The target is a bacterial dipeptidyl-peptidase SH3 domain-containing protein from Alphaproteobacteria.

Target sequence: MSADLLPADLTANLTRRDFPLAHPSEVFDPLRRPVRGDLAHIRCAGRIFVPHYAVPMPHRVIAGGAALLRSLRRDAEVLTDLAPGDVFNVLDIAGGWAWGQVGDDGLVGYVPMTALEAA

Starting minibinder sequence: QGPRRVPLMPKRGERELKRLARRIVELAKQGKGSEELKKLIREFKKKIKEEAKKDPKFDAELVEAILDLEDPKQMVDFARFMLQ

Folding the sequences together gives this model.
């Protein structure tokens, strides 16, 4: 176990099976990779091993839009502004915040649950 | 209610699955011929499928992703991960 492959080895031998609907560059962009600690988007199964996978819950951004945050730190970077009607696929909810991915292959980050409605 | 979380390993049959995983990892370390390793991987996949049928928390999509792994290296990596 201690001589096991580094995390990079777990993703280095990607196959066509590892890219079902996503553009290949998405796999290597950390801002679009729906993995956080012990949790990943269920589409990552077979490519990234984590103890738990999340089945996405589609939501839409409500009127007024929302900022997509990189983290929940006080100085968190705003990655982008989401427009009303944008699809946000929620992967985890805690403390009034949703962690998820924009659409199927967009940016990954945090949005207040108050800015979302079930799609 | 939040997104459904699906565990990588079924709770039912965990002991037996880990036993098979250990055998797979050990065989891979020894550099044994691919046929013996392939046989063990098939047995491992069969057991995963059997336990997934019995466990309503285990996701069909996750099961299919695991069963579709064709590269023995990926299956050895999976077995190693299960033993953590």
């Amino acid at each position: 176990m201690s001589a096991d492959l580094l995390p990079a080895d777990l993703t280095a031998n990607l196959t066509r099976r590892d890219f079902p609907l996503a553009h290949p560059s998405e796999v290597f962009d950390p801002l679009r990779r729906p993995v956080r600690g012990d949790l990943a988007h269920i589409r990552c199964a077979g490519r990234i091993f984590v103890p738990h996978y999340a089945v996405p819950m589609p939501h839409r951004v409500i009127a007024g839009g929302a900022a997509l945050l990189r983290s929940l730190r006080r100085d968190a970077e705003v990655l982008t502004d989401l427009a009303p009607g944008d699809v946000f696929n929620v992967l985890d909810i805690a403390g009034g915040w949703a962690w998820g991915q924009v659409g199927d292959d967009g940016l990954v980050g945090y949005v207040p649950m108050t800015a979302l409605e079930a799609a | 209610q939040g997104p459904r979380r699906v565990p990588l390993m079924p709770k039912r049959g965990e002991r037996e699955l880990k036993r098979l995983a250990r055998r797979i990892v050990e065989l891979a370390k020894q550099g044994k011929g691919s046929e013996e390793l392939k046989k063990l991987i098939r047995e491992f996949k069969k057991k995963i499928k059997e336990e997934a049928k019995k466990d309503p928390k285990f996701d069909a999509e996750l099961v299919e992703a695991i069963l579709d792994l064709e590269d023995p290296k990926q299956m050895v990596d999976f077995a190693r991960f299960m033993l953590q």

All structures and effects described here are computed predictions, not measurements.

Problem: What comes of leucine in place of Ala79 and lysine in place of Arg80, in the binder's fourth helix?

Solution: Predicted binding is much weaker, so the starting sequence remains the working design. Neither original residue holds a lasting contact with the target, and the variant cannot be placed reliably, so contacts offer no explanation.

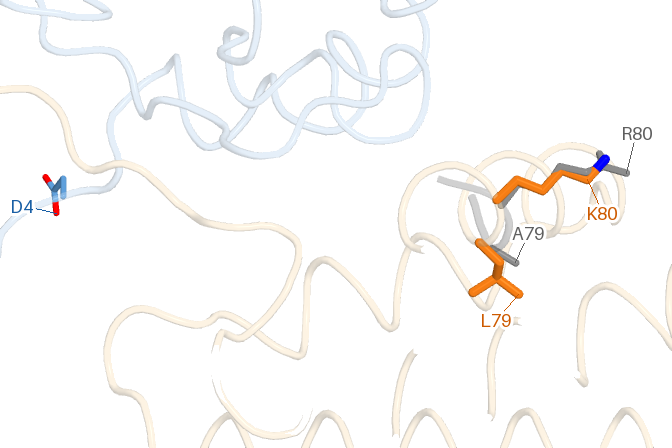
Leu79 and Lys80 replace Ala79 and Arg80 near target Asp4, with old side chains gray, new ones orange and target residues blue. Dashes in these pictures mark polar contacts in a single prediction; some don't hold up in repeat predictions, and the text doesn't count them.

Problem: How does the binder fare with serine in place of Asp59 and isoleucine in place of Leu69, both in loops?

Solution: Predicted binding is stronger, and both mutations are kept. Ser59 only grazes target Ile42, where aspartate rested, while Ile69 retains leucine's contacts with target Gly46 and Phe49. Binder Val6 and Gln74 gain packing against target Tyr53 and Phe49, respectively, suggesting a better overall fit.

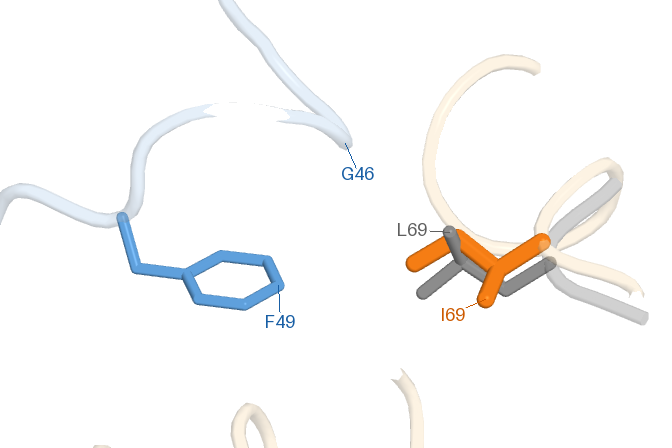
Isoleucine in place of Leu69, beside target Gly46 and Phe49.

Problem: What about lysine in place of Gln30 in the first helix and isoleucine in place of Glu61 in the third?

Solution: The pair is predicted to stabilize the complex and joins the working design. Position 30 lies off the interface. Glu61 met only target Ile42, whereas isoleucine also reaches Leu14 and Phe19, a nonpolar cluster that probably suits it better than a carboxylate.

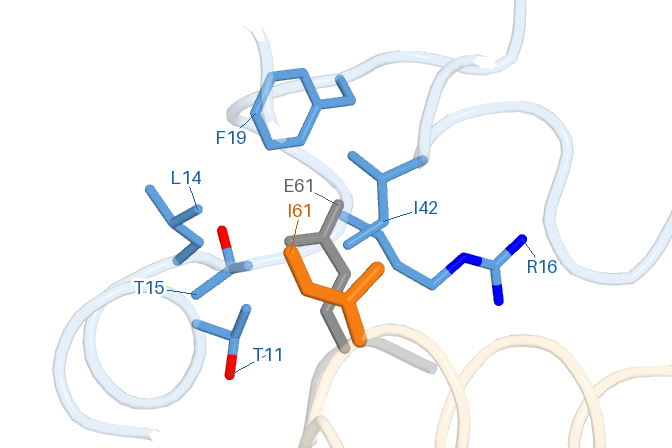
Isoleucine overlaid on Glu61, near target Leu14, Phe19 and Ile42.

Problem: What follows from aspartate in place of Ser59 and, in the fourth helix, glutamine in place of Phe78?

Solution: Predicted binding is far weaker. Gln78 still meets target Phe49, but the binder shifts, and its Ile69 and Gln74 lose that ring even as Asp77 gains it. An aromatic neighbor for Phe49 may help seat this region.

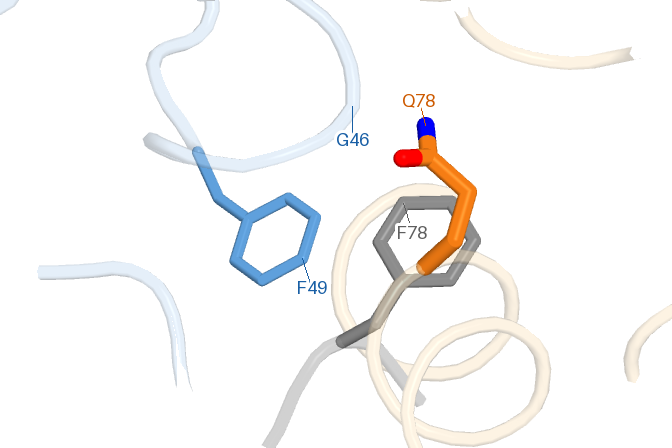
Glutamine in place of Phe78, with target Gly46 and Phe49.

Problem: How does the complex respond to leucine in place of Ile69 and serine in place of Asp77?

Solution: These mutations are predicted to destabilize it. Position 77 skims target Phe49 either way. Leu69 keeps target Gly46 but loses Phe49, and binder Gln74 loses both Phe49 and its hydrogen bond to the Gly46 backbone. Isoleucine's branching may fit better here.

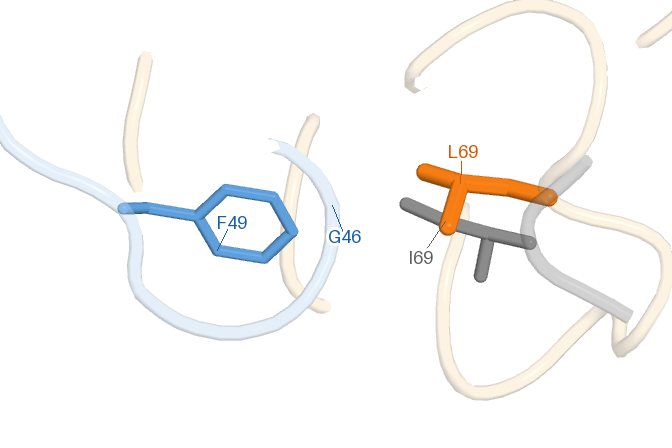
Leucine in place of Ile69, beside target Gly46 and Phe49.

Problem: What happens with tyrosine in place of Arg5, in the binder's strand, and serine in place of Gln74, in its fourth helix?

Solution: Predicted binding weakens. Tyr5 keeps target Leu39 and adds Ala54, but trades a salt bridge with Asp92 for a hydrogen bond. Ser74 forfeits the bond to target Gly46, and binder Pro3 loses several partners. Any of these losses could contribute.

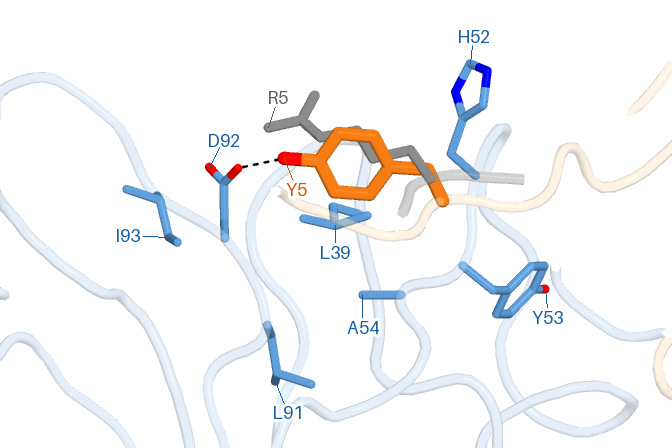
Tyrosine in place of Arg5, near target Leu39, Ala54 and Asp92.

Problem: What results from histidine in place of Arg4, alanine in place of Ile61, valine in place of Ile69 and phenylalanine in place of Gln74?

Solution: The set is predicted to destabilize the complex greatly. The binder moves, Ala61 leaves target Leu14, Phe19 and Ile42, and Val69 loses target Phe49, suggesting both are too short. Phe74 lies against target Gly46 without glutamine's hydrogen bond, while His4 preserves the backbone bond to target Val55.

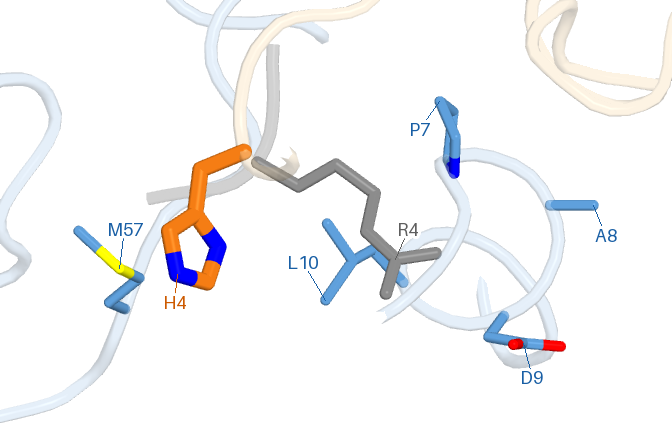
Histidine in place of Arg4, near target Leu10 and Met57.

Problem: What about asparagine in place of Val6, phenylalanine in place of Leu8, leucine in place of Lys57 and valine in place of Ile69?

Solution: Predicted binding is much weaker, with no dependable arrangement of the complex. Val6 and Leu8 had formed backbone hydrogen bonds with target Tyr53 and Pro51. That pairing may be disturbed, though no single mutation can be blamed.

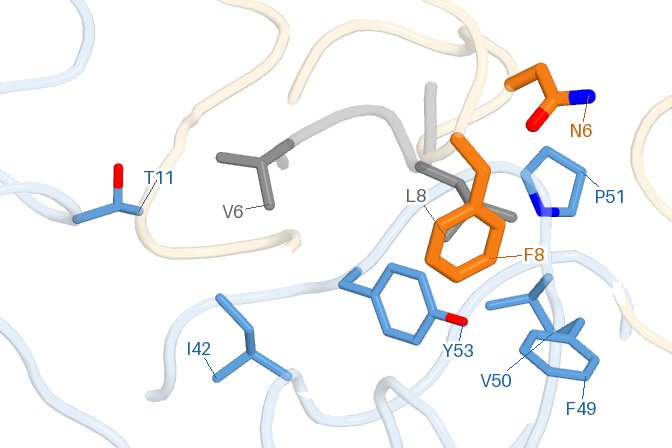
Asn6 and Phe8 overlaid on Val6 and Leu8 in the earlier pose, near target Pro51 and Tyr53.

Problem: What does threonine in place of Val6 do alone?

Solution: It makes predicted binding weaker. The strand's backbone bond to target Tyr53 survives, but packing against that residue disappears. Since threonine resembles valine in shape, its polar hydroxyl is the likely liability.

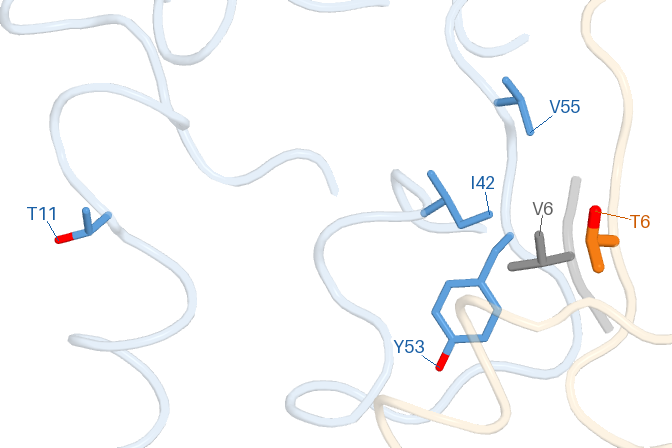
Threonine in place of Val6, near target Ile42, Tyr53 and Val55.

Problem: How does the binder fare with valine in place of Lys57, tyrosine in place of Phe58, isoleucine in place of Pro72 and leucine in place of Gln74?

Solution: Predicted binding strengthens, and all four carry forward. The first three have little or no target contact. Leu74 gives up the hydrogen bond to target Gly46 but stays against Phe49, whose ring may prefer a nonpolar neighbor. Individual contributions remain unresolved.

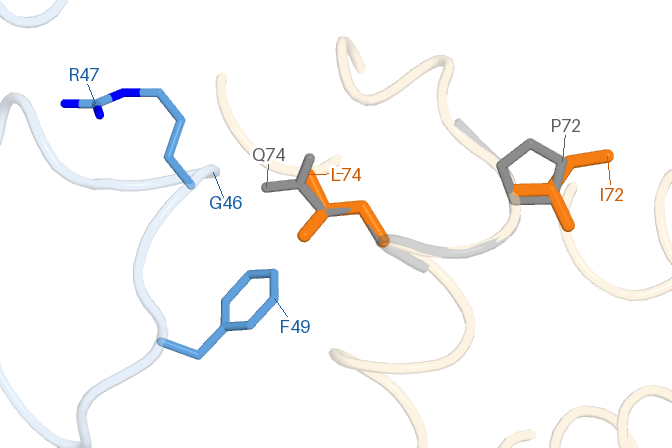
Leu74 and Ile72 replace Gln74 and Pro72, with target Gly46, Arg47 and Phe49.

Problem: What is the effect of tyrosine in place of Ile48, in the second helix?

Solution: It is predicted to stabilize the complex and enters the working design. Neither residue steadily touches the target, and binder Val6 even loses its packing against target Tyr53, so contacts do not explain the gain.

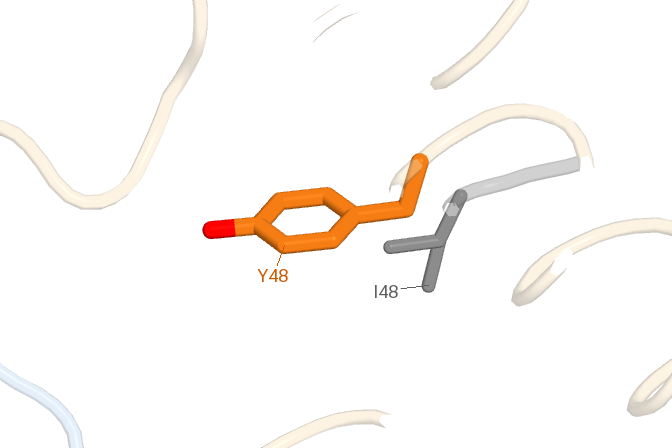
Tyrosine in place of Ile48, with no target residue nearby.

Problem: And isoleucine in place of Phe78?

Solution: Predicted binding is far weaker. Ile78 still touches target Phe49, but binder Leu8 loses that ring and Ile61 loses target Leu14. As with glutamine earlier, mere contact seems insufficient: a flat aromatic side chain may position the surrounding interface.

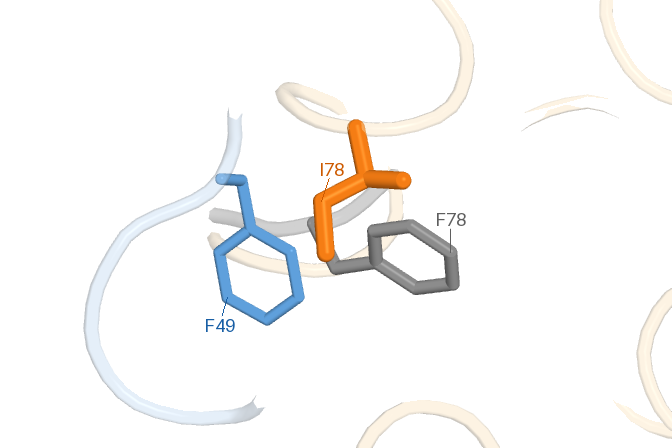
Isoleucine in place of Phe78, beside target Phe49.

Problem: What comes of arginine in place of Pro3, arginine in place of Ile66, methionine in place of Leu74 and methionine in place of Phe81?

Solution: Together they are predicted to destabilize the complex severely, leaving its geometry uncertain. Pro3 had nestled against target Met57 and Val90 through Ile93, while Phe81 covered target Phe49 through Pro51. New charges near these mostly nonpolar surfaces, or the missing ring, could be responsible.

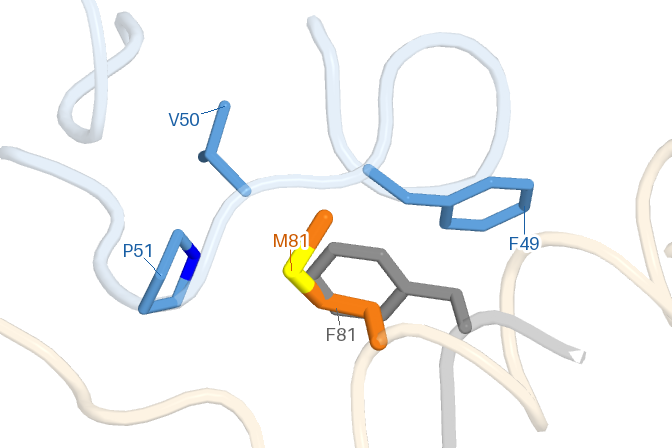
Methionine in place of Phe81, with target Phe49, Val50 and Pro51.

Problem: What about leucine in place of Pro3, valine in place of Arg4, tyrosine in place of Leu8 and isoleucine in place of Asp68?

Solution: Much weaker binding is predicted. Val4 preserves arginine's contacts, but Leu3 loses target Val90 and Leu91, and Tyr8 exchanges target Phe49 and Tyr53 for packing against Pro51. Uncharged Ile68 cannot maintain the third helix's salt bridge to target Arg16. The losses probably add up.

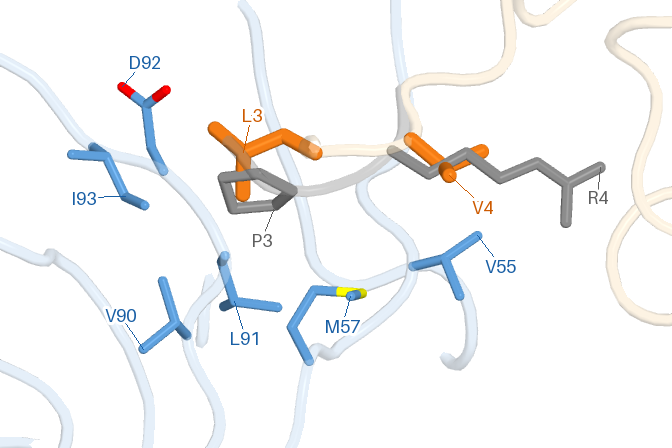
Leu3 and Val4 overlaid on Pro3 and Arg4, near target Val55, Met57, Val90 and Leu91.

Problem: What happens with proline in place of Arg5 and methionine in place of Leu8?

Solution: Predicted binding weakens sharply. Pro5 meets target His52 instead of Leu39 and Asp92, Met8 loses target Phe49, and binder Arg4 loses its backbone bond to target Val55. Proline's constrained backbone may distort the strand.

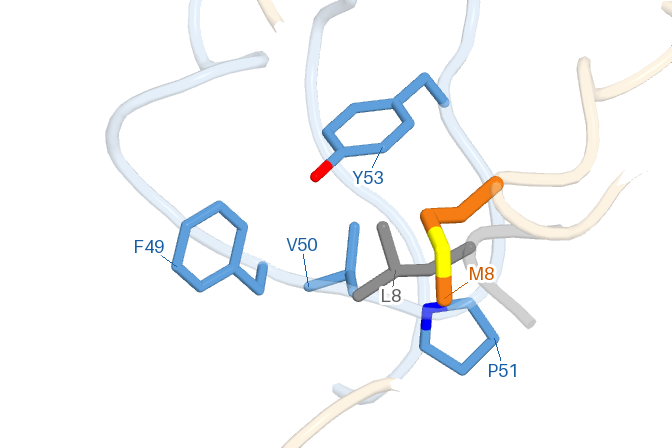
Methionine in place of Leu8, near target Phe49, Pro51 and Tyr53.

Problem: What follows from lysine in place of Val57, aspartate in place of Ser59, glutamate in place of Ile61 and leucine in place of Ile69?

Solution: Restoring these starting residues is predicted to destabilize the complex greatly. Leu69 keeps its partners and Asp59 rests on target Ile42, but Glu61 abandons target Leu14, Thr15 and Phe19. That lost coverage is the likeliest cause.

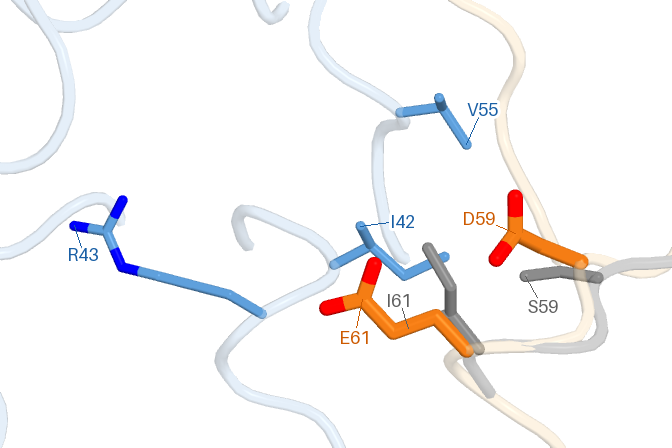
Glu61 and Asp59 overlaid on Ile61 and Ser59, near target Ile42, Arg43 and Val55.

Problem: How about glutamine in place of Lys30, glutamate in place of Ile61, leucine in place of Ile69 and asparagine in place of Leu74?

Solution: Predicted binding is weaker. Glu61 disengages, Leu69 moves from target Gly46 and Phe49 to Arg17, and Asn74 only brushes Phe49. A new salt bridge from binder Asp68 to target Arg17 apparently cannot repay the lost packing.

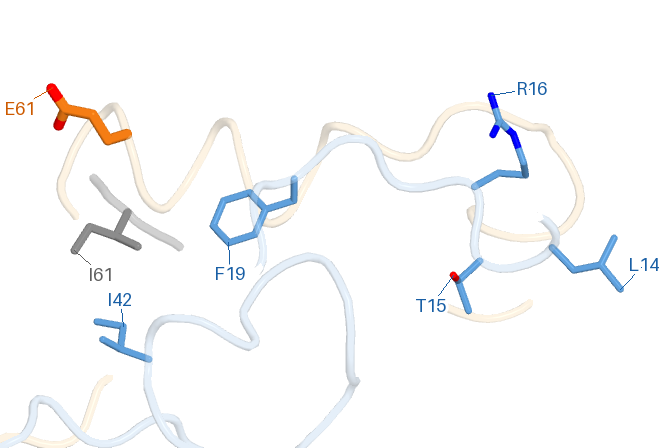
Glutamate in place of Ile61, with target Leu14, Phe19 and Ile42.

Problem: What results from histidine in place of Leu74 and lysine in place of Phe81?

Solution: The pair is predicted to destabilize the complex. His74 scarcely reaches target Phe49, while Lys81 keeps that ring but loses target Val50 and Pro51. Polar side chains seem poorly matched to this hydrophobic loop.

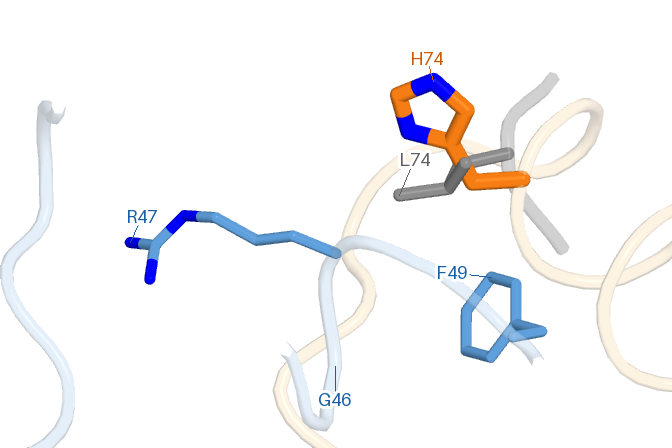
Histidine in place of Leu74, near target Gly46, Arg47 and Phe49.

The best design overall carries Lys30, Tyr48, Val57, Tyr58, Ser59, Ile61, Ile69, Ile72 and Leu74. Its predicted binding is far stronger than at the start, and its interface is modelled with confidence.

Final sequence: QGPRRVPLMPKRGERELKRLARRIVELAKKGKGSEELKKLIREFKKKYKEEAKKDPVYSAILVEAILDIEDIKLMVDFARFMLQ

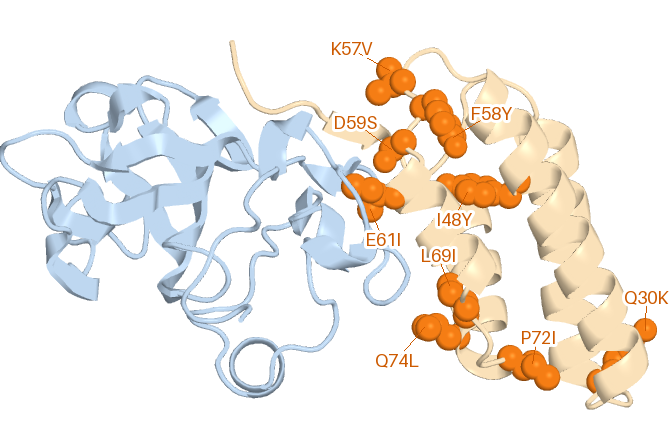
The final complex, with the target pale blue, the binder pale orange and mutated side chains as orange spheres.

The predictions favor a binder whose backbone at positions 4, 6 and 8 pairs with target Val55, Tyr53 and Pro51. Along that segment they prefer compact Pro3, positive Arg5 opposite target Asp92, and nonpolar Val6 and Leu8. In the third helix, they favor hydrophobic Ile61 against target Leu14, Phe19 and Ile42, with acidic Asp68 facing target Arg16. Target Phe49 is best surrounded by aliphatic Ile69 and Leu74 and aromatic Phe78 and Phe81.

Single mutations support only Val6, Phe78 and the unexplained Tyr48; the other preferences are inferred from combinations. On that evidence, the predictions argue against proline within the strand, polar or undersized side chains on the hydrophobic patches, broken salt bridges and removal of the aromatic rings at binder positions 78 and 81.